Designing a minibinder for a multi-ubiquitin domain-containing protein

The target is a multi-ubiquitin domain-containing protein from Domibacillus epiphyticus.

Target sequence: MITLTKNKDLNLTVVNIEEHSKEGKPVPKHNVNYKFRVDKIMVVSETRFLTGRNILIKAGLVPPDNYRLDMKLKGGSTRKIELDEEVDFATPGLERFLTLPLDQTEGTCNGTIA

Starting binder sequence: SLFDMYAEVARDELRQKLRENGIRQASEKEFMSLFRKAWEEVEKEKGSPKKIKAQDVQKAFSKLFLEELAKQ

Computed backbone of the complex, before any changes:
Amino acid sequence: MITLTKNKDLNLTVVNIEEHSKEGKPVPKHNVNYKFRVDKIMVVSETRFLTGRNILIKAGLVPPDNYRLDMKLKGGSTRKIELDEEVDFATPGLERFLTLPLDQTEGTCNGTIA
Amino acid sequence: SLFDMYAEVARDELRQKLRENGIRQASEKEFMSLFRKAWEEVEKEKGSPKKIKAQDVQKAFSKLFLEELAKQ
């Protein structure tokens, strides 16, 4: 019904993942939007799960195959996210995302083979 | 293409939202009809396909899809 379709317009409940992680608060698993950073780019996901590929695409980093994606966890550690790996935005300690361009094939390996 | 990449993201997000709300999944035809309409609306606003961002199309698509659900 109309009331059910208006939940996005009436209640823009946006959870900042980084803030929740720093405060030790669990990120809700339902009925919220998820706000996070990919490098300096603010991204909002309307769903709890996105693949690494889709995270990159939403951040405007296309084609996604040209980028490495990592998550940064509370405590400073990082973990690589594969393009086909689903990321749960309710993951405890998840703070933000970092990328590295993968242009190395042009500059790194041709010196020994060619 | 940007169109194909943005469509994939939108399809995945829609699938999750419908599942969470106990709503039947949209057929590929239904999805693509609305997604293409959303793309065209954003393209008209931006003036160029190159200026279209994924989140612009996703916002337009979510609005059109909610309007479609309201008809049912």

All structures and binding changes described here are computed, and none has been checked by experiment.

1. What does D12E do to the starting design? Predicted affinity stays about level. In helix 1, binder Asp12 only grazes target Phe49, Leu50 and Asn54. The longer glutamate brings its negative charge near target Glu86, an unfavorable pairing that seems to cost little here. The starting design remains the running best.

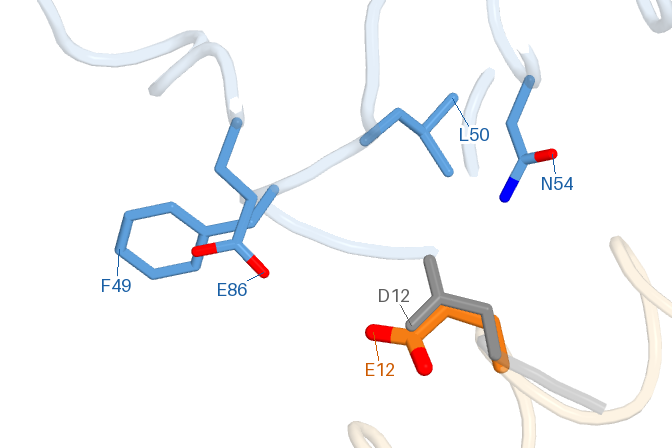
D12E near target Phe49, Leu50, Asn54 and Glu86, with the old side chain gray, the new one orange and target residues blue. Here and below, any dashes link polar atoms that lie close in one sampled model; the text goes by what most predictions agree on, which may be fewer bonds.

2. How does Q16E/A70L fare? Predicted affinity decreases sharply, and the variant has no reliable placement on the target. Binder Gln16 had rested against target Thr47 and Phe49, hydrogen bonding to the Phe49 backbone, whereas Ala70 in helix 3 had no lasting contact. Glutamate adds charge and cannot donate a hydrogen bond, making it the likelier cause, though not a proven one. Both substitutions are dropped.

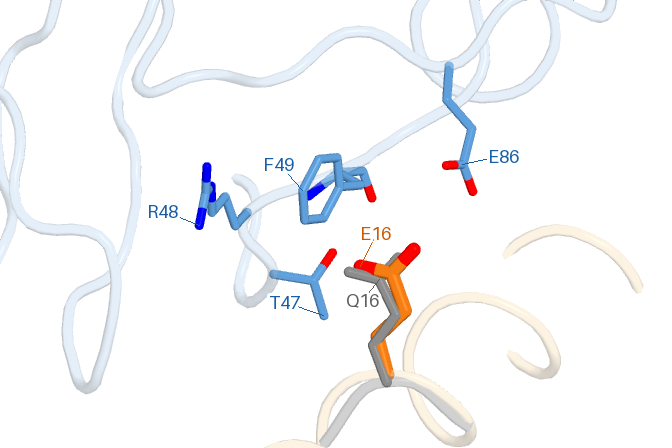
Q16E overlaid on the earlier pose, near target Thr47, Arg48, Phe49 and Glu86.

3. What about V9Q/Q16E? This pair is expected to hurt greatly, leaving the binding mode uncertain. Binder Val9 had nestled against target Asn54, Ile57 and Lys58, a patch that a longer, polar glutamine may fit poorly. Q16E recurs, which adds to the suspicion against it and obscures the effect of V9Q. Neither is kept.

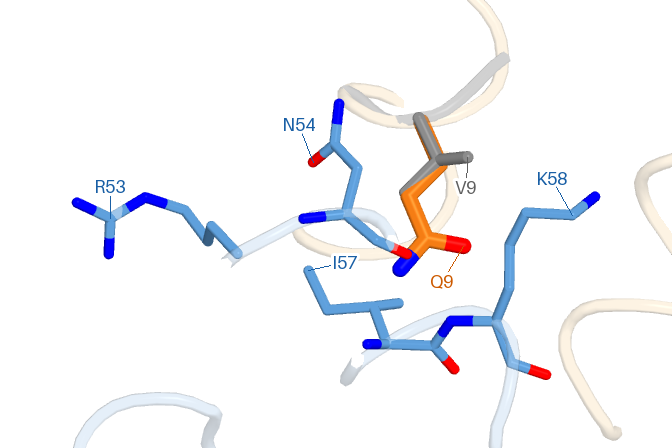
V9Q overlaid on the earlier pose, near target Arg53, Asn54, Ile57 and Lys58.

4. Does E43L make a difference? It is expected to help, and it joins the running best. Binder position 43, in helix 2, has no consistent contact with the target as either residue, so contacts do not explain the gain. Leucine favors helices and removes a negative charge, which might act indirectly.

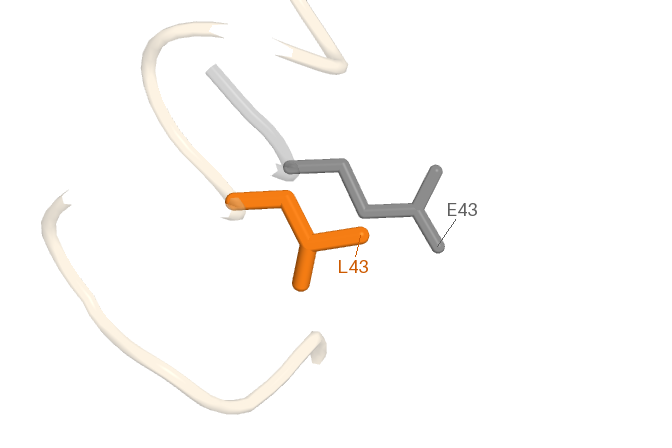
E43L, with no target residue near enough to draw.

5. What follows from Y6F/D12N? Predicted affinity decreases, so the running best stands. Binder Phe6 lies against target Ile57 as tyrosine did, and Asn12 brushes target Asn54 much as aspartate did. Binder Glu13 even gains a hydrogen bond to the target Glu46 backbone. These contacts offer no clear reason for the decline.

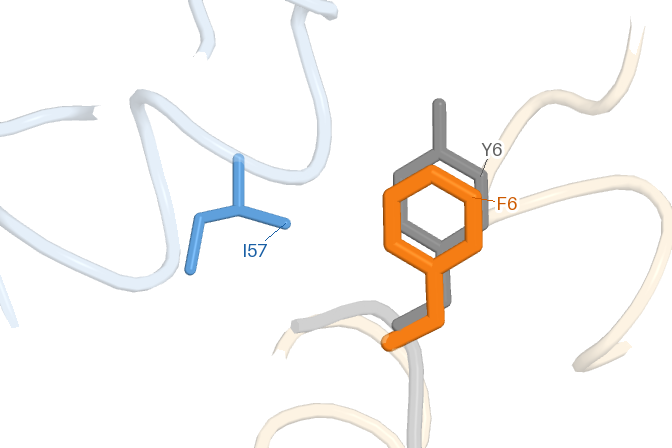
Y6F beside target Ile57.

6. How does L2K/A54I compare with the running best? It is expected to hurt and is set aside. Binder Leu2 had touched target Val62, a nonpolar contact that lysine does not maintain. In helix 3, binder Ile54 meets target Lys58 just as alanine did. The lost contact may matter, but so may the extra bulk at position 54.

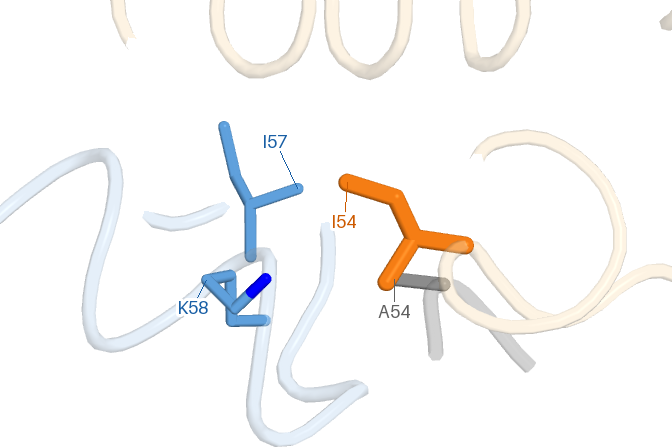
A54I near target Ile57 and Lys58.

7. What comes of V9Y/K17R? Predicted affinity decreases steeply, and the model cannot place the binder with confidence. Tyrosine may be too large for the space that binder Val9 fills against target Asn54, Ile57 and Lys58. Arginine retains the charge with which binder Lys17 formed a salt bridge to target Glu46, so crowding at position 9 seems the more plausible cause. The pair is discarded.

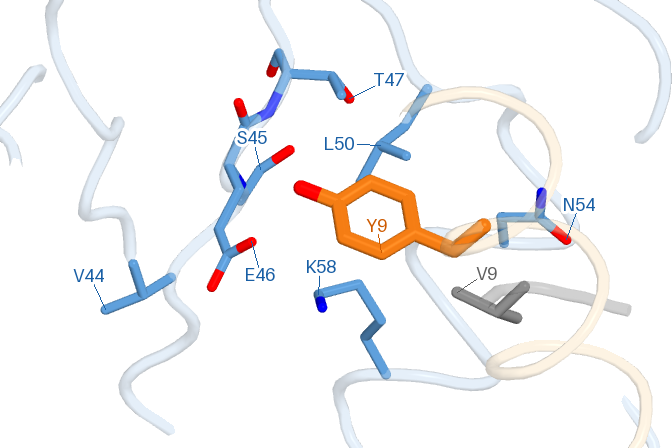
V9Y overlaid on the earlier pose, near target Thr47, Leu50, Asn54 and Lys58.

8. What is the effect of L2Q/E13S? A large decrease in affinity is predicted, with no dependable bound arrangement. Binder Glu13, although close to the like-charged target Glu46, had lain along target Thr47, Leu50 and Lys58 and formed a salt bridge with that lysine. Serine lacks both the reach and the charge. Replacing binder Leu2, the partner of target Val62, could also contribute, and neither change is retained.

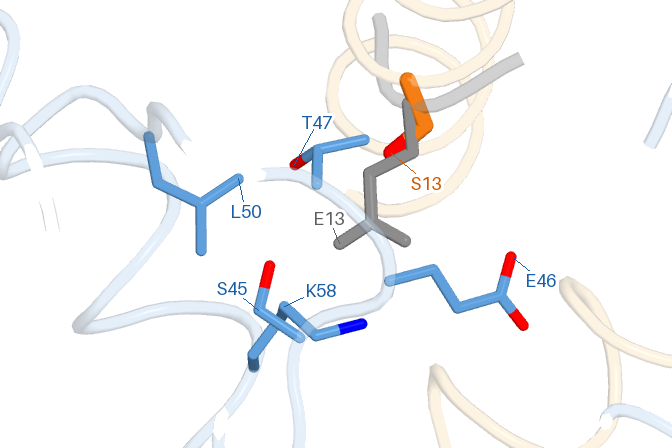
E13S near target Glu46, Thr47, Leu50 and Lys58.

9. Where does D56E/L66R lead? Predicted affinity increases, and both helix 3 substitutions enter the running best. Binder position 56 stays clear of the target, while Arg66 leans on target Leu10 as leucine did. Elsewhere, binder Glu13 gains a hydrogen bond to the target Glu46 backbone, and binder Gln55 reaches target Val43. The binder may sit more snugly, but the credit cannot be divided.

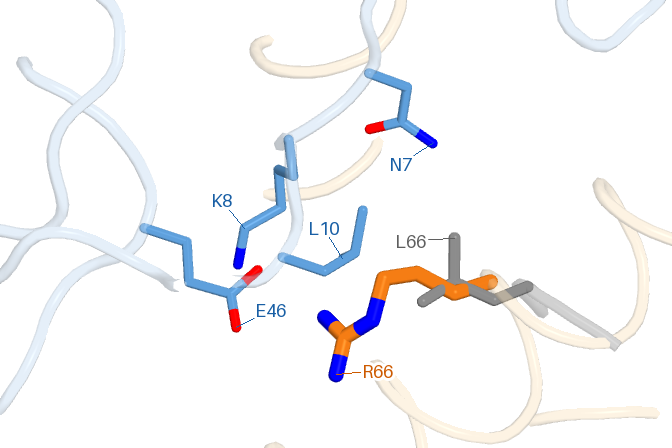
L66R near target Asn7, Lys8, Leu10 and Glu46.

10. What does S62R bring? Little change in affinity is expected. Binder Ser62, in helix 3, hydrogen bonds to target Glu46, and arginine replaces this with a salt bridge and side-chain packing. Binder Met5 also gains contact with target Pro64, and binder Gln55 with target Lys58. The cost of immobilizing and desolvating arginine may offset these additions. Serine stays.

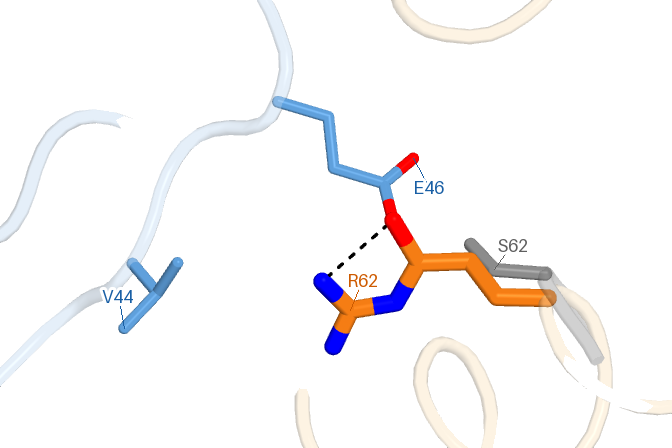
S62R near target Val44 and Glu46.

11. Does P49A matter? Predicted affinity is essentially unchanged. Binder position 49 lies in a loop, and neither the rigid proline nor the more flexible alanine holds a contact with the target. The running best keeps proline.

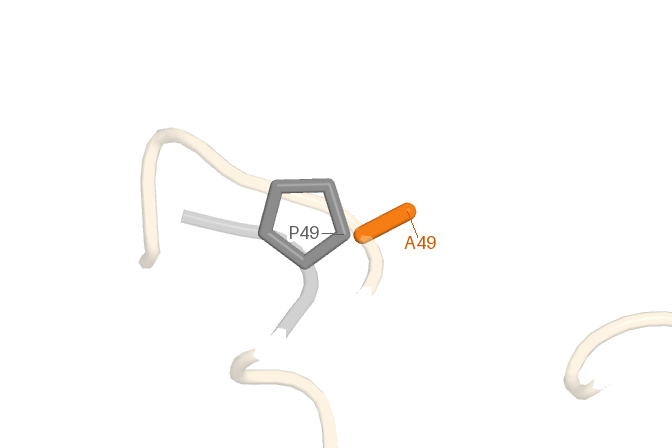
P49A, with no target residue in drawing range.

12. And D4E? It is expected neither to help nor to hurt appreciably. The substitution lengthens a side chain in binder helix 1 while preserving its charge, and neither form engages the target persistently. It is not carried forward.

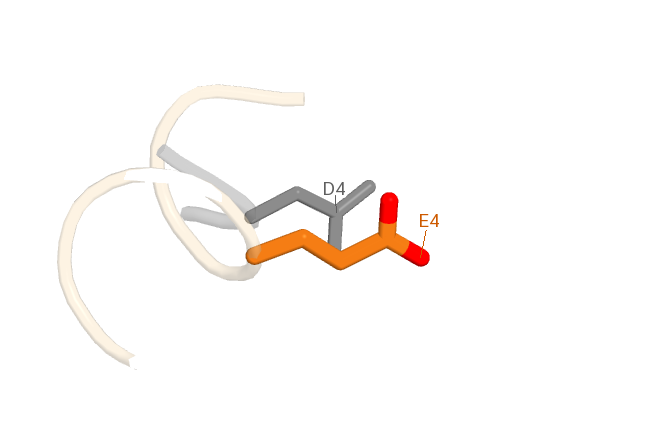
D4E, with no target residue close enough to show.

13. How does Y6H/D12W turn out? Predicted affinity decreases, and the pair is rejected. Binder His6 scarcely reaches target Ile57, against which tyrosine had rested. Binder Trp12 gives up aspartate's current hydrogen bond to target Asn54, instead bonding to the target Phe49 backbone and contacting Leu50, Thr51 and Glu86. The binder shifts: its Gln16 loses the bond to Phe49, and its Glu13 loses the Glu46 backbone bond and its packing against Lys58. Tryptophan's new contacts may come at the expense of better ones, though histidine could share responsibility.

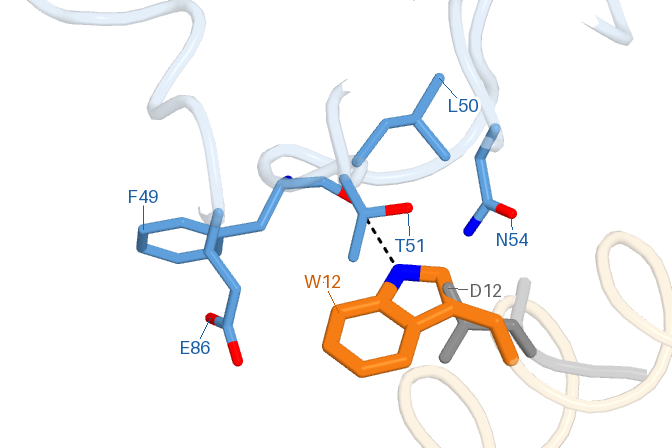
D12W near target Phe49, Leu50, Thr51, Asn54 and Glu86.

14. What happens with A10V/D12S? The pair is expected to help and becomes part of the running best. Binder position 10 has no stable target contact before or after, and Ser12 trades the hydrogen bond to target Asn54 for a faint touch. The new contacts arise in helix 3, where binder Gln55 meets target Lys58 and bonds to its backbone, and binder Gln58 meets target Glu46. A subtle reseating may explain the gain, with neither substitution tested alone.

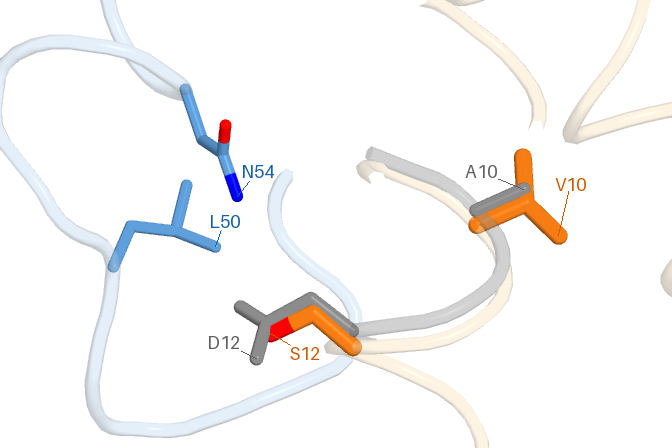
D12S and A10V, shown with target Leu50 and Asn54.

15. What does E13I do? It is expected to hurt severely and is not adopted. Binder Ile13 still touches target Thr47 but loses the Lys58 salt bridge, the Glu46 backbone bond and the Leu50 contact. The binder moves, picking up contacts with target Val62, Pro63 and Leu4, while binder Gln16 and Gln55 lose hydrogen bonds to target Thr47 and the Met42 backbone, respectively. Nonpolar packing apparently cannot replace glutamate's polar anchoring.

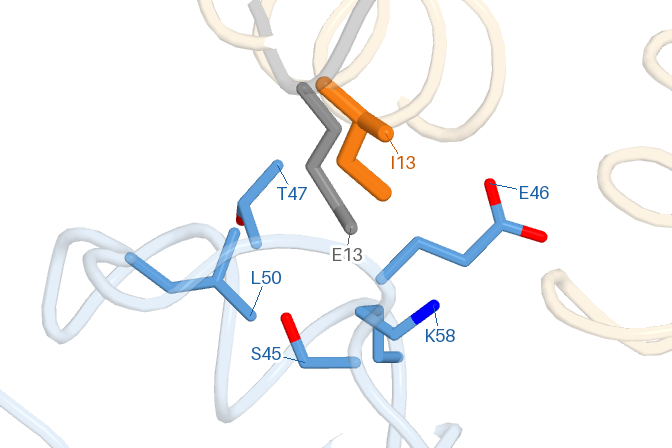
E13I near target Glu46, Thr47, Leu50 and Lys58.

16. How does E13R perform? Predicted affinity decreases drastically, no trustworthy pose emerges, and glutamate stays. Arginine might in principle pair with target Glu46, but it puts a positive charge where binder Glu13 paired with target Lys58. Together with the serine and isoleucine variants, this suggests that the site needs glutamate's combination of reach and negative charge.

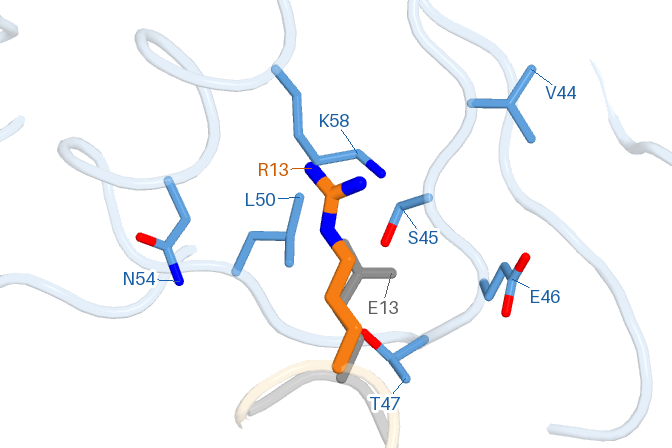
E13R overlaid on the earlier pose, near target Glu46, Thr47, Leu50 and Lys58.

The best design overall comes from trial 14 and carries A10V/D12S/E43L/D56E/L66R. Its predicted affinity is far higher than that of the starting design, and its interface is modelled with confidence.

Final binder sequence: SLFDMYAEVVRSELRQKLRENGIRQASEKEFMSLFRKAWEEVLKEKGSPKKIKAQEVQKAFSKLFREELAKQ

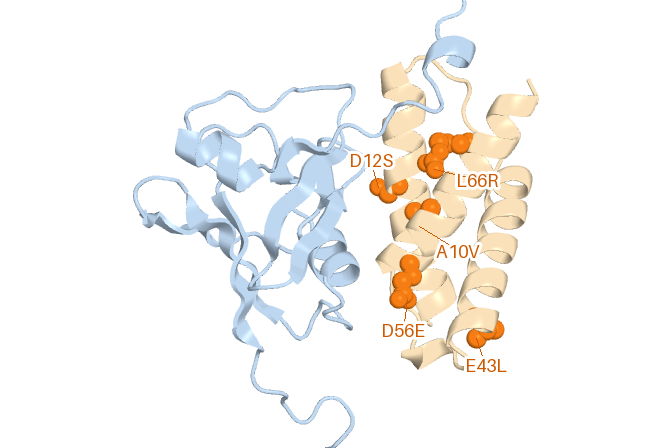
The final complex, with the target pale blue, the binder pale orange and side chains that differ from the start as orange spheres.

The predictions favor a binder whose first helix offers both nonpolar and polar partners. Binder Met5, Tyr6 and a compact Val9 cover target Ile57, with Met5 extending to Val62 and Pro64. Binder Glu13, the best-supported requirement, bridges to target Lys58. A neutral Gln16 hydrogen bonds to target Thr47 and the Arg48 and Phe49 backbone, and binder Lys17 pairs with target Glu46.

In helix 3, the models favor polar side chains: binder Gln55 bonds to the backbone of target Met42, Val44 and Lys58, binder Gln58 bonds to Lys58, and binder position 62 serves target Glu46 about equally as serine or arginine. Binder Ile23 and Leu69 add nonpolar contact with target Leu4.

The predictions argue most clearly against a nonpolar or positive residue at binder position 13. With less certainty, since these changes come in pairs, they disfavor an acid at 16, larger side chains at 9, tryptophan at 12, and replacing Leu2 or Tyr6. They favor keeping the central contacts intact while varying the positions around them.